Nanobody design against signal peptidase I

The target was signal peptidase I from a Dehalococcoidia bacterium.

Target sequence: MFAQKVIQLSTRLHHWIQGKRFRTISVKGNSMAPSFSNGTRISIDRNRYKMDRPILGDVVVFTHPGVKQTTFLKRIVGLPGDLIELKRERIFVNNQPVTANAKGPIGHSHLLDLMWTLERDEYFVLGDNTSDSLDSRRLGPIKLSWILGKVW

Starting nanobody, numbered sequentially along the chain: QVQLVESGGGLVQAGDSLRLSCAASGLTISDYIMGWFRQAPGREREFVASIKNPSSPRYGTDSVKGRFAISRDNAKNTMYLQMNSLKPEDTAVYYCAARYARGVGDPYLYWGQGTQVTVSS

Computed backbone of the complex, before any changes:
Amino acid sequence: MFAQKVIQLSTRLHHWIQGKRFRTISVKGNSMAPSFSNGTRISIDRNRYKMDRPILGDVVVFTHPGVKQTTFLKRIVGLPGDLIELKRERIFVNNQPVTANAKGPIGHSHLLDLMWTLERDEYFVLGDNTSDSLDSRRLGPIKLSWILGKVW
Amino acid sequence: QVQLVESGGGLVQAGDSLRLSCAASGLTISDYIMGWFRQAPGREREFVASIKNPSSPRYGTDSVKGRFAISRDNAKNTMYLQMNSLKPEDTAVYYCAARYARGVGDPYLYWGQGTQVTVSS
């Protein structure tokens, strides 16, 4: 009885791991254009961050507790310990401008300057298409525990 | 209504020490990430140090790390910045700030008025 239960559980875990490590999804929306266009199929490594941490430039899939039933695809531009500033329409990481800044009038809602110092479990993310992206400029930093995987 | 009030600034000579205090009212500092920032005339605001709990201080630059020590006393609802071996480059207005620690991506929302620190050579 014990051996059968252990074998059964091990088999279910094995299938889960093999079927869950790499998952293909279709990109929805234009927030990562031109790097990932709407409809592009991408492979997600769901185990990348079990032992490792995100690094600058990683493209990650995550969920956000404030936006139900939405899965996001964005690029890591800020790491734990970084000083993040949203000034006017630009993002600065440790006083250096990030290239994913807005190109023109975005709707005029960036009149306030905001500042974060990223905690050990926090990351700052931007869409590559800065004019058409819901990302950390509006959502704030994301937590490691919200990241489902890395684009492989 | 939330207030953060800095004190302990002043004019000192290079090599001296100062201790800044940030007294909070209208919030309980144990629920916040408390931070120190500074701004010299004509310069951008600079991160100095922050503390989420007594065992987790963070410092902005290596030149501050080792000379400055952030701490807090939750019972007094007060945060401190001990500044040792002061240099003329440390001359700035020092601000305390608070960021809600249990929120979802909150920025530093509350800021004090600042206290001047001037270090003469």

All structures, and the effects of all replacements, were computational predictions rather than measurements.

Trial 1 combined G105E, P107F and Y108L in CDR3, and predicted binding was greatly reduced. In the parent, here the starting design, G105 hydrogen-bonded through its backbone to target W116, and P107 lay against target L114 and W116. Y108 paired backbones with target M115, packed against W116 and T117, and hydrogen-bonded to T117. The variant had no reliable pose, perhaps because this stretch no longer fitted the target's strand.

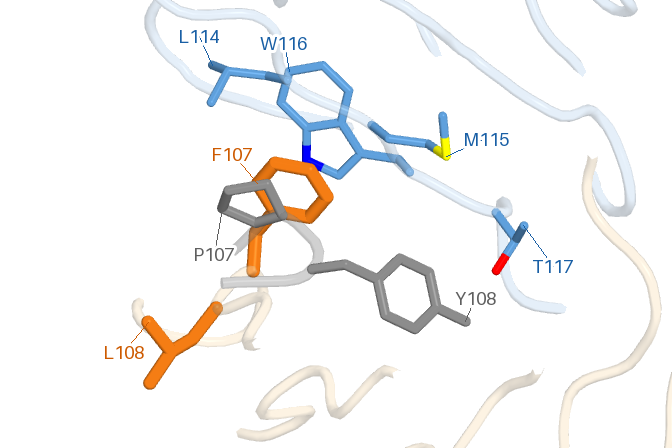
P107F and Y108L beside target L114 to T117, with old side chains gray, new ones orange and target residues blue. Dashes in these pictures mark polar contacts in a single prediction; some don't hold up in repeat predictions, and the text doesn't count them.

Trial 2, with I33V, D106W and Y108G, was expected to hurt badly. I33 in CDR1 had rested on target E119, and the backbone of D106 had hydrogen-bonded to target W116. No dependable complex emerged. Removing the Y108 ring was a plausible cause, but was not tested alone.

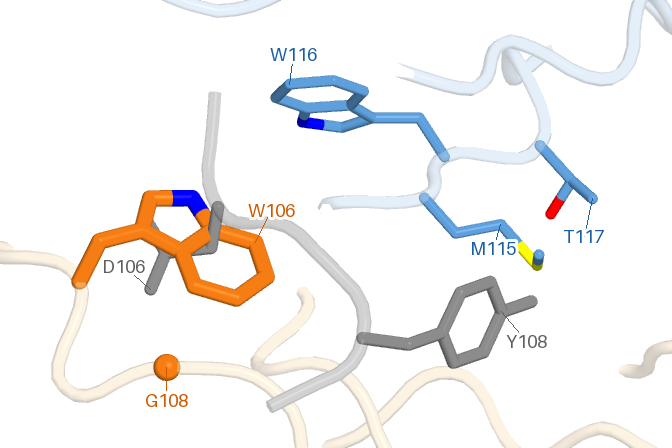
D106W and Y108G near target M115, W116 and T117.

Trial 3 paired R58Y with G105F, and the predicted effect was strongly negative. R58 in CDR2 had touched target E119, close to the like-charged target R120. Any relief of that repulsion did not save the pose. Glycine allows unusual backbone angles, which the bond from G105 to target W116 may have needed.

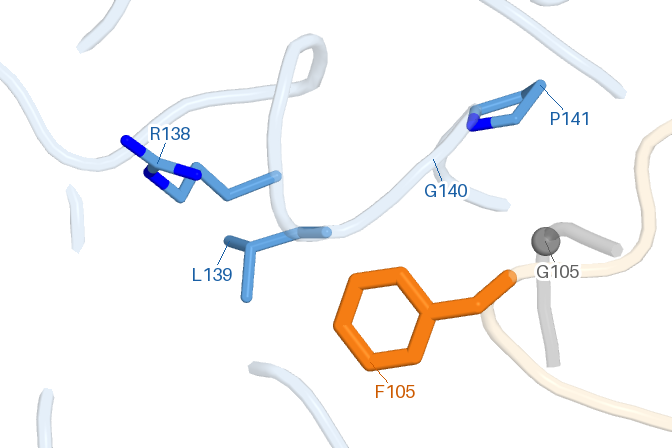
G105F with target R138 to P141.

In trial 4, K52S and A101Y improved predicted binding. Binder position 52 only grazed target E119, before and after. A101 had made no consistent contact, whereas Y101 packed against target E119 and formed a backbone hydrogen bond to target K143. Binder R58, R99 and Y108 gained packing on target G81, W116 and M115 respectively, though R99 lost its bond to the target's T117 backbone. The ring's longer reach probably helped, but the replacements were not separated. This design became the parent.

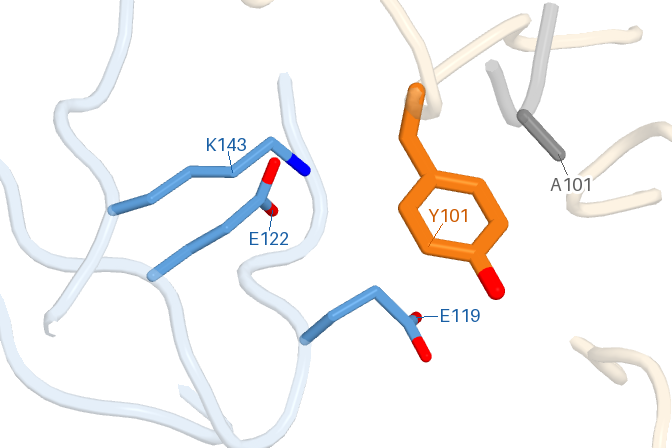
A101Y with target E119, E122 and K143.

Trial 5 introduced I33K and R58H, which were expected to hurt severely. In the parent, I33 lay on target E119, while R58 touched target G81 and hydrogen-bonded to the target's L118 backbone. Lysine might have paired with the glutamate, yet the variant could not be placed with confidence.

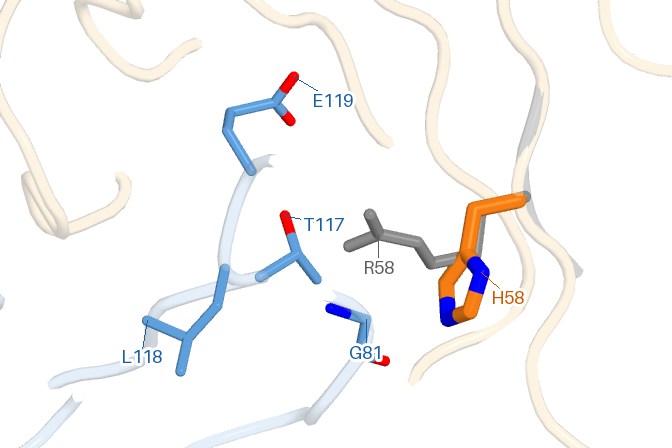
R58H near target G81, L118 and E119.

With G103R and P107R in trial 6, predicted binding fell sharply. G103 had only brushed target K143, and P107 had covered target L114 and W116. The pose became uncertain, possibly because a long, charged side chain was a poor substitute for a compact ring on that hydrophobic patch.

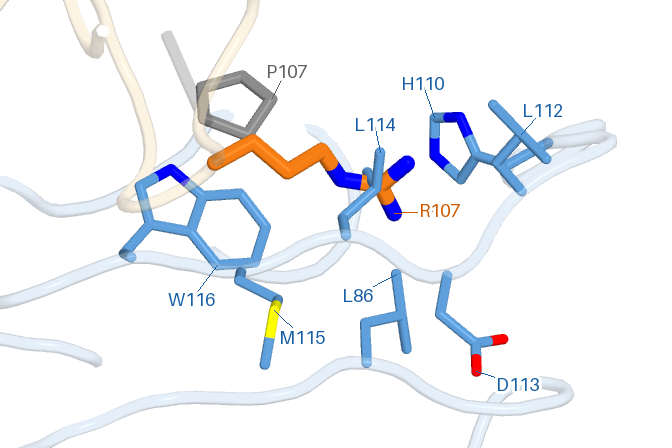
P107R among target residues including L114, M115 and W116.

Trial 7 tested R102I and Y108H, with a large negative predicted effect. R102 had no lasting contact, while Y108 engaged target M115, W116 and T117. No trustworthy pose remained. Histidine, smaller and more polar, may have been unable to match the tyrosine's packing and hydrogen bond.

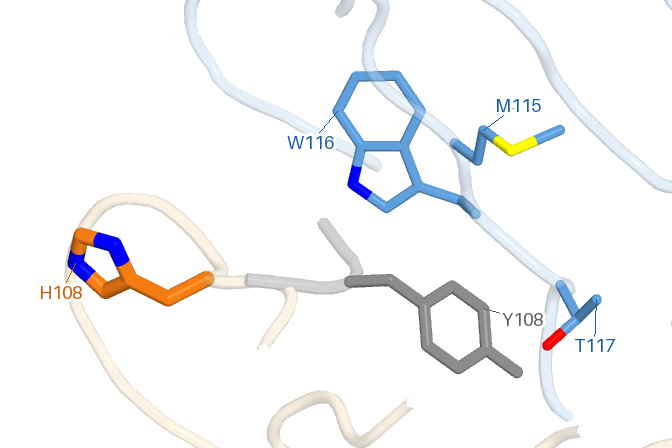
Y108H beside target M115, W116 and T117.

In trial 8, I33V and S52D greatly reduced predicted binding. Both positions faced target E119, I33 closely and S52 marginally. The variant's placement was unreliable, and repulsion between the new aspartate and that glutamate was one possible reason.

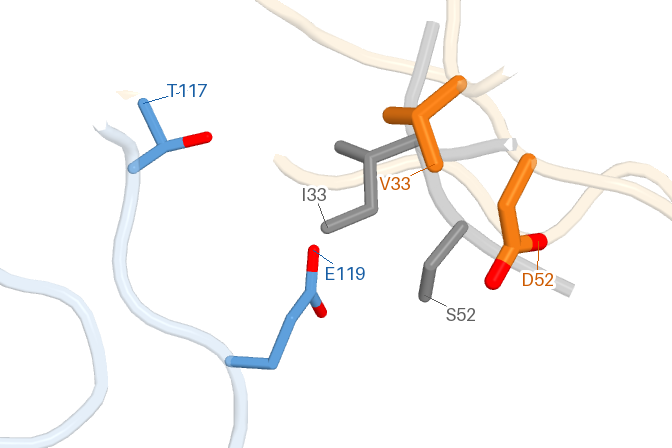
I33V and S52D with target T117 and E119.

Trial 9 made Y101A and G103M, and the predicted effect was strongly negative. Alanine removed the ring that had lain on target E119, and methionine added bulk near target K143. The contacts did not fully explain why the pose became uncertain, since the starting design had managed with A101.

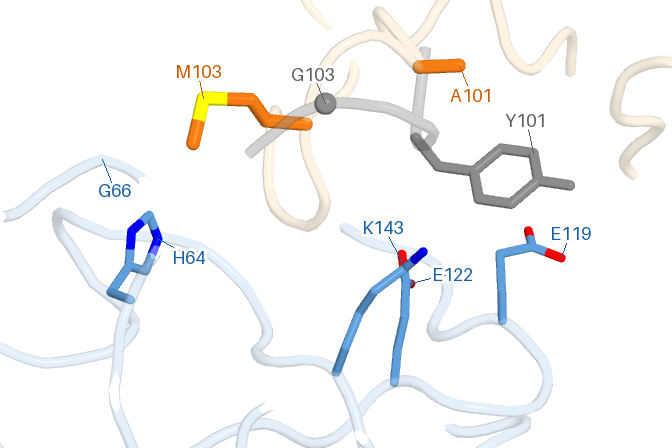
Y101A and G103M near target H64, E119 and K143.

Trial 10 brought together I33Y, D106R and P107M and was expected to hurt considerably. The parent's residues had contacted target E119, W116, and the L114 and W116 pair, respectively. No credible pose was found. Reversing a charge and removing a rigid proline may have reshaped CDR3.

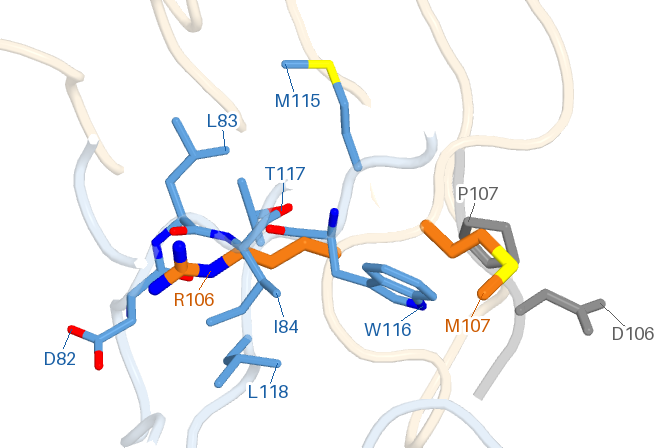
P107M and D106R with target residues including L83 and M115 to L118.

For S50N, R58F and D106N in trial 11, predicted binding was much reduced. S50 had skimmed target T117, R58 had bonded to the target's L118 backbone, and D106 to target W116. Phenylalanine could not supply the arginine's hydrogen bond, but without a settled pose the cause stayed unclear.

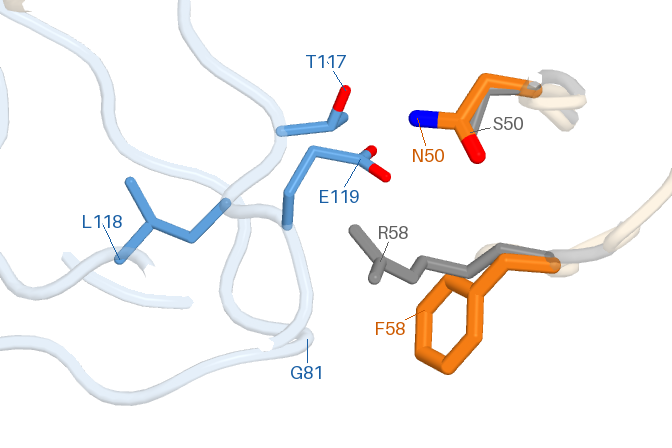
R58F and S50N near target G81, T117 and L118.

Trial 12 combined S52R and Y108S, with a strongly negative predicted effect. Arginine offered an opposite charge to nearby target E119, but serine gave up the ring that spanned target M115 to T117. The complex was no longer well defined, consistent with a need for that ring.

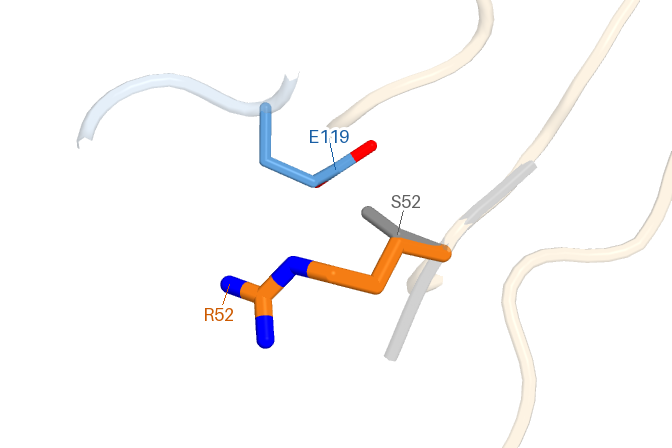
S52R beside target E119.

Trial 13 introduced I33S, Y100N and G103M, and predicted binding was improved. Where I33 had only packed against target E119, S33 hydrogen-bonded to it, as did binder S55. Position 100 still made no regular contact, and M103 lightly touched target K143 and W146. Small hydroxyl side chains probably suited the carboxylate, although no replacement was isolated. All three were carried into the new parent.

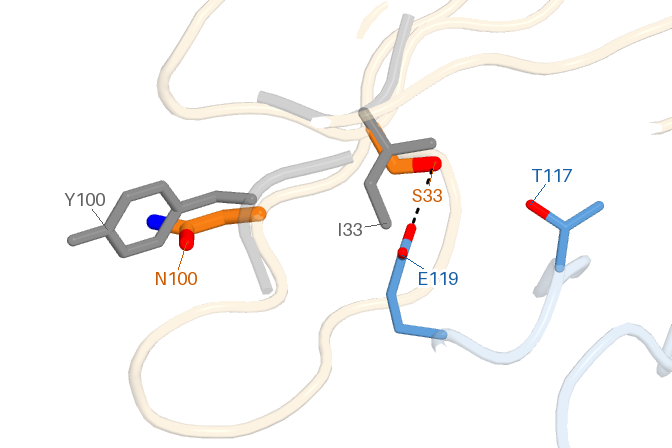
I33S and Y100N with target T117 and E119.

Trial 14, with S33I, S52R and R58Y, was expected to hurt badly. In this parent, S33 and S52 both hydrogen-bonded to target E119, and R58 formed a salt bridge with it. Replacing three of the glutamate's polar partners at once may explain why no convincing pose survived.

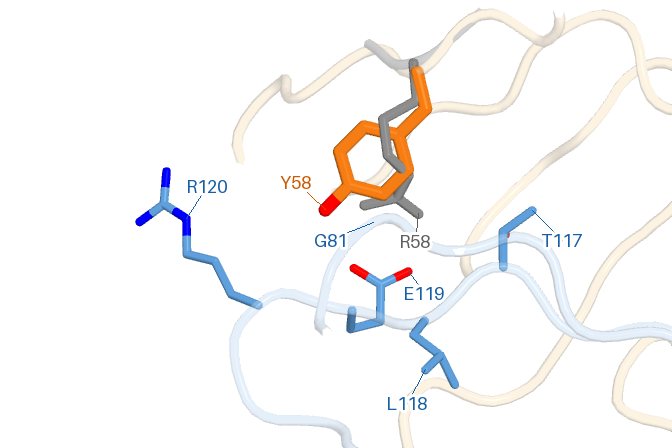
R58Y near target G81, E119 and R120.

In trial 15, the predicted effect of S55Y and P107R was again strongly negative. The pair replaced a serine bonded to target E119 and the proline resting on target L114 and W116. The pose was unreliable, and either change could have been responsible.

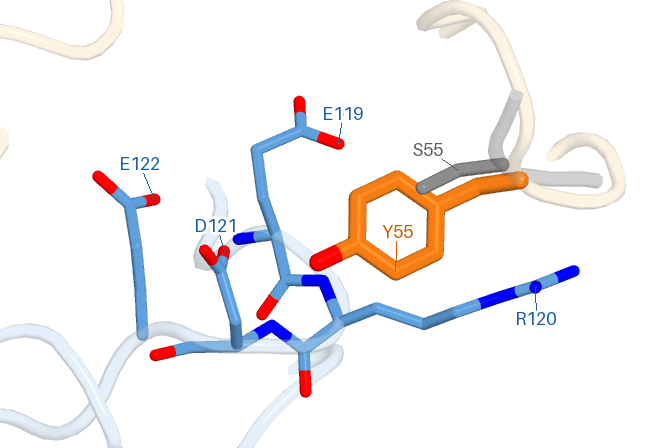
S55Y with target E119 to E122.

Trial 16 made the reversions S33I and Y101A, and predicted binding was reduced. I33 packed against target E119 in place of the serine's hydrogen bond, and A101 lost the tyrosine's contacts with target E119 and K143. Binder S55 also lost its bond to target E119, and binder R99 its packing on target W116. This supported S33 and Y101 as a pair, without ranking them.

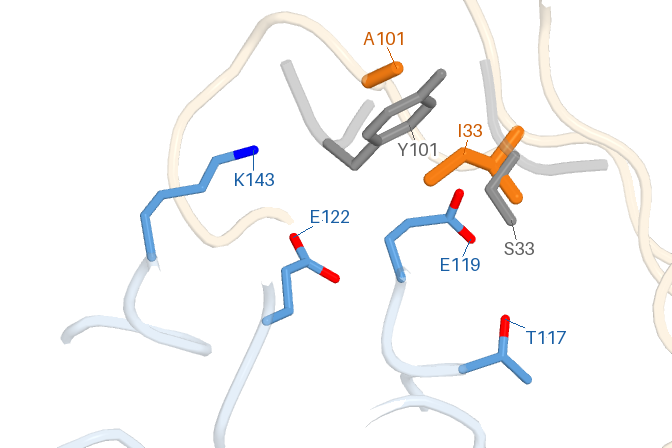
S33I and Y101A near target T117, E119 and K143.

With S50R, P107V and Y108F in trial 17, predicted binding dropped steeply, and the pose was uncertain. Valine and phenylalanine kept the hydrophobic character facing target L114 to T117, but lacked the proline's rigidity and the tyrosine's hydroxyl. Arginine may also have crowded target T117, which S50 had just reached.

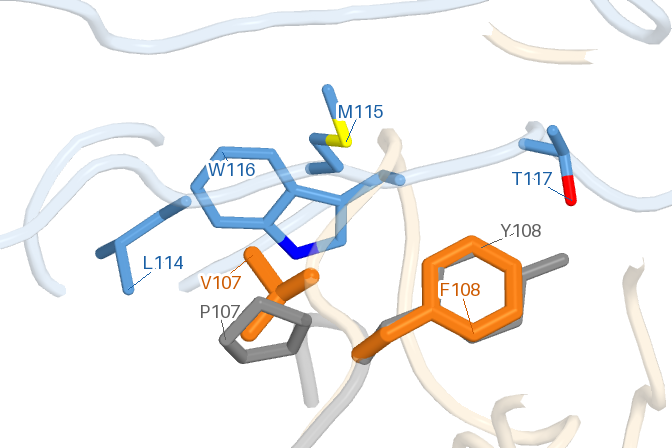
Y108F and P107V beside target L114 to T117.

Trial 18 paired S56D with R58L, and the predicted effect was positive. S56 had made no stable contact, while D56 came just within reach of target R120. L58 kept the packing on target G81 but gave up the arginine's bond to the target's L118 backbone and its salt bridge with E119. Binder L109 gained contact with target H108. A more negative CDR2 may have suited target R120, and the arginine's polar contacts appeared dispensable here. Both replacements were kept.

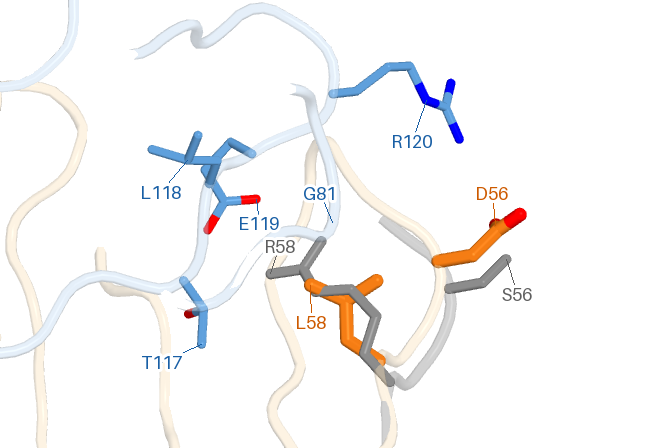
R58L and S56D near target G81, E119 and R120.

The trial 18 design was the best overall, with a confidently modelled interface and predicted binding far better than at the start. It carried I33S, K52S, S56D, R58L, Y100N, A101Y and G103M.

Final sequence: QVQLVESGGGLVQAGDSLRLSCAASGLTISDYSMGWFRQAPGREREFVASISNPSDPLYGTDSVKGRFAISRDNAKNTMYLQMNSLKPEDTAVYYCAARNYRMVGDPYLYWGQGTQVTVSS

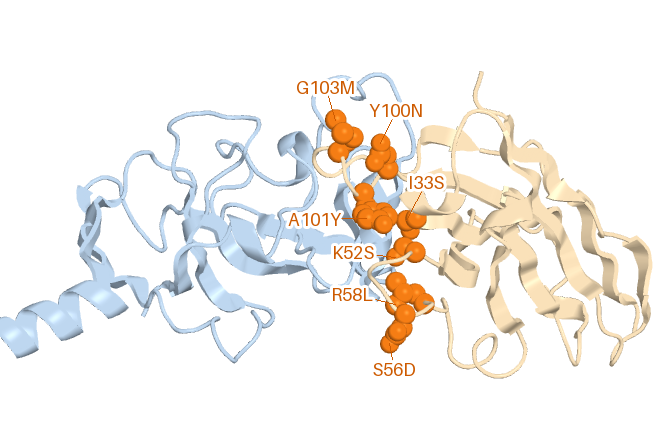
The final complex, with the target pale blue, the binder pale orange and side chains that differ from the start as orange spheres.

The predictions favored a binder that followed the target's L114 to T117 strand, using backbone hydrogen bonds from G105 and D106, a proline at 107 and a tyrosine at 108. Every variant that altered these positions fared far worse, though always with other replacements present. The untested framework added packing from F37, R45 and W111 on target M115 and from F47 on target L83 and T117, with salt bridges from E44 to target K87 and R88.

Around target E119, the predictions favored small hydrogen-bond donors at binder positions 33, 52 and 55 and a tyrosine at 101, with binder R99 pairing with target E122. Leucine at 58, against target G81, was favored together with aspartate at 56, near target R120. Aromatic residues at 58, and bulky or charged ones in place of the three serines, appeared only in designs predicted to bind less well than the final one, and are best avoided, as is any disturbance of the binder's 105 to 108 stretch.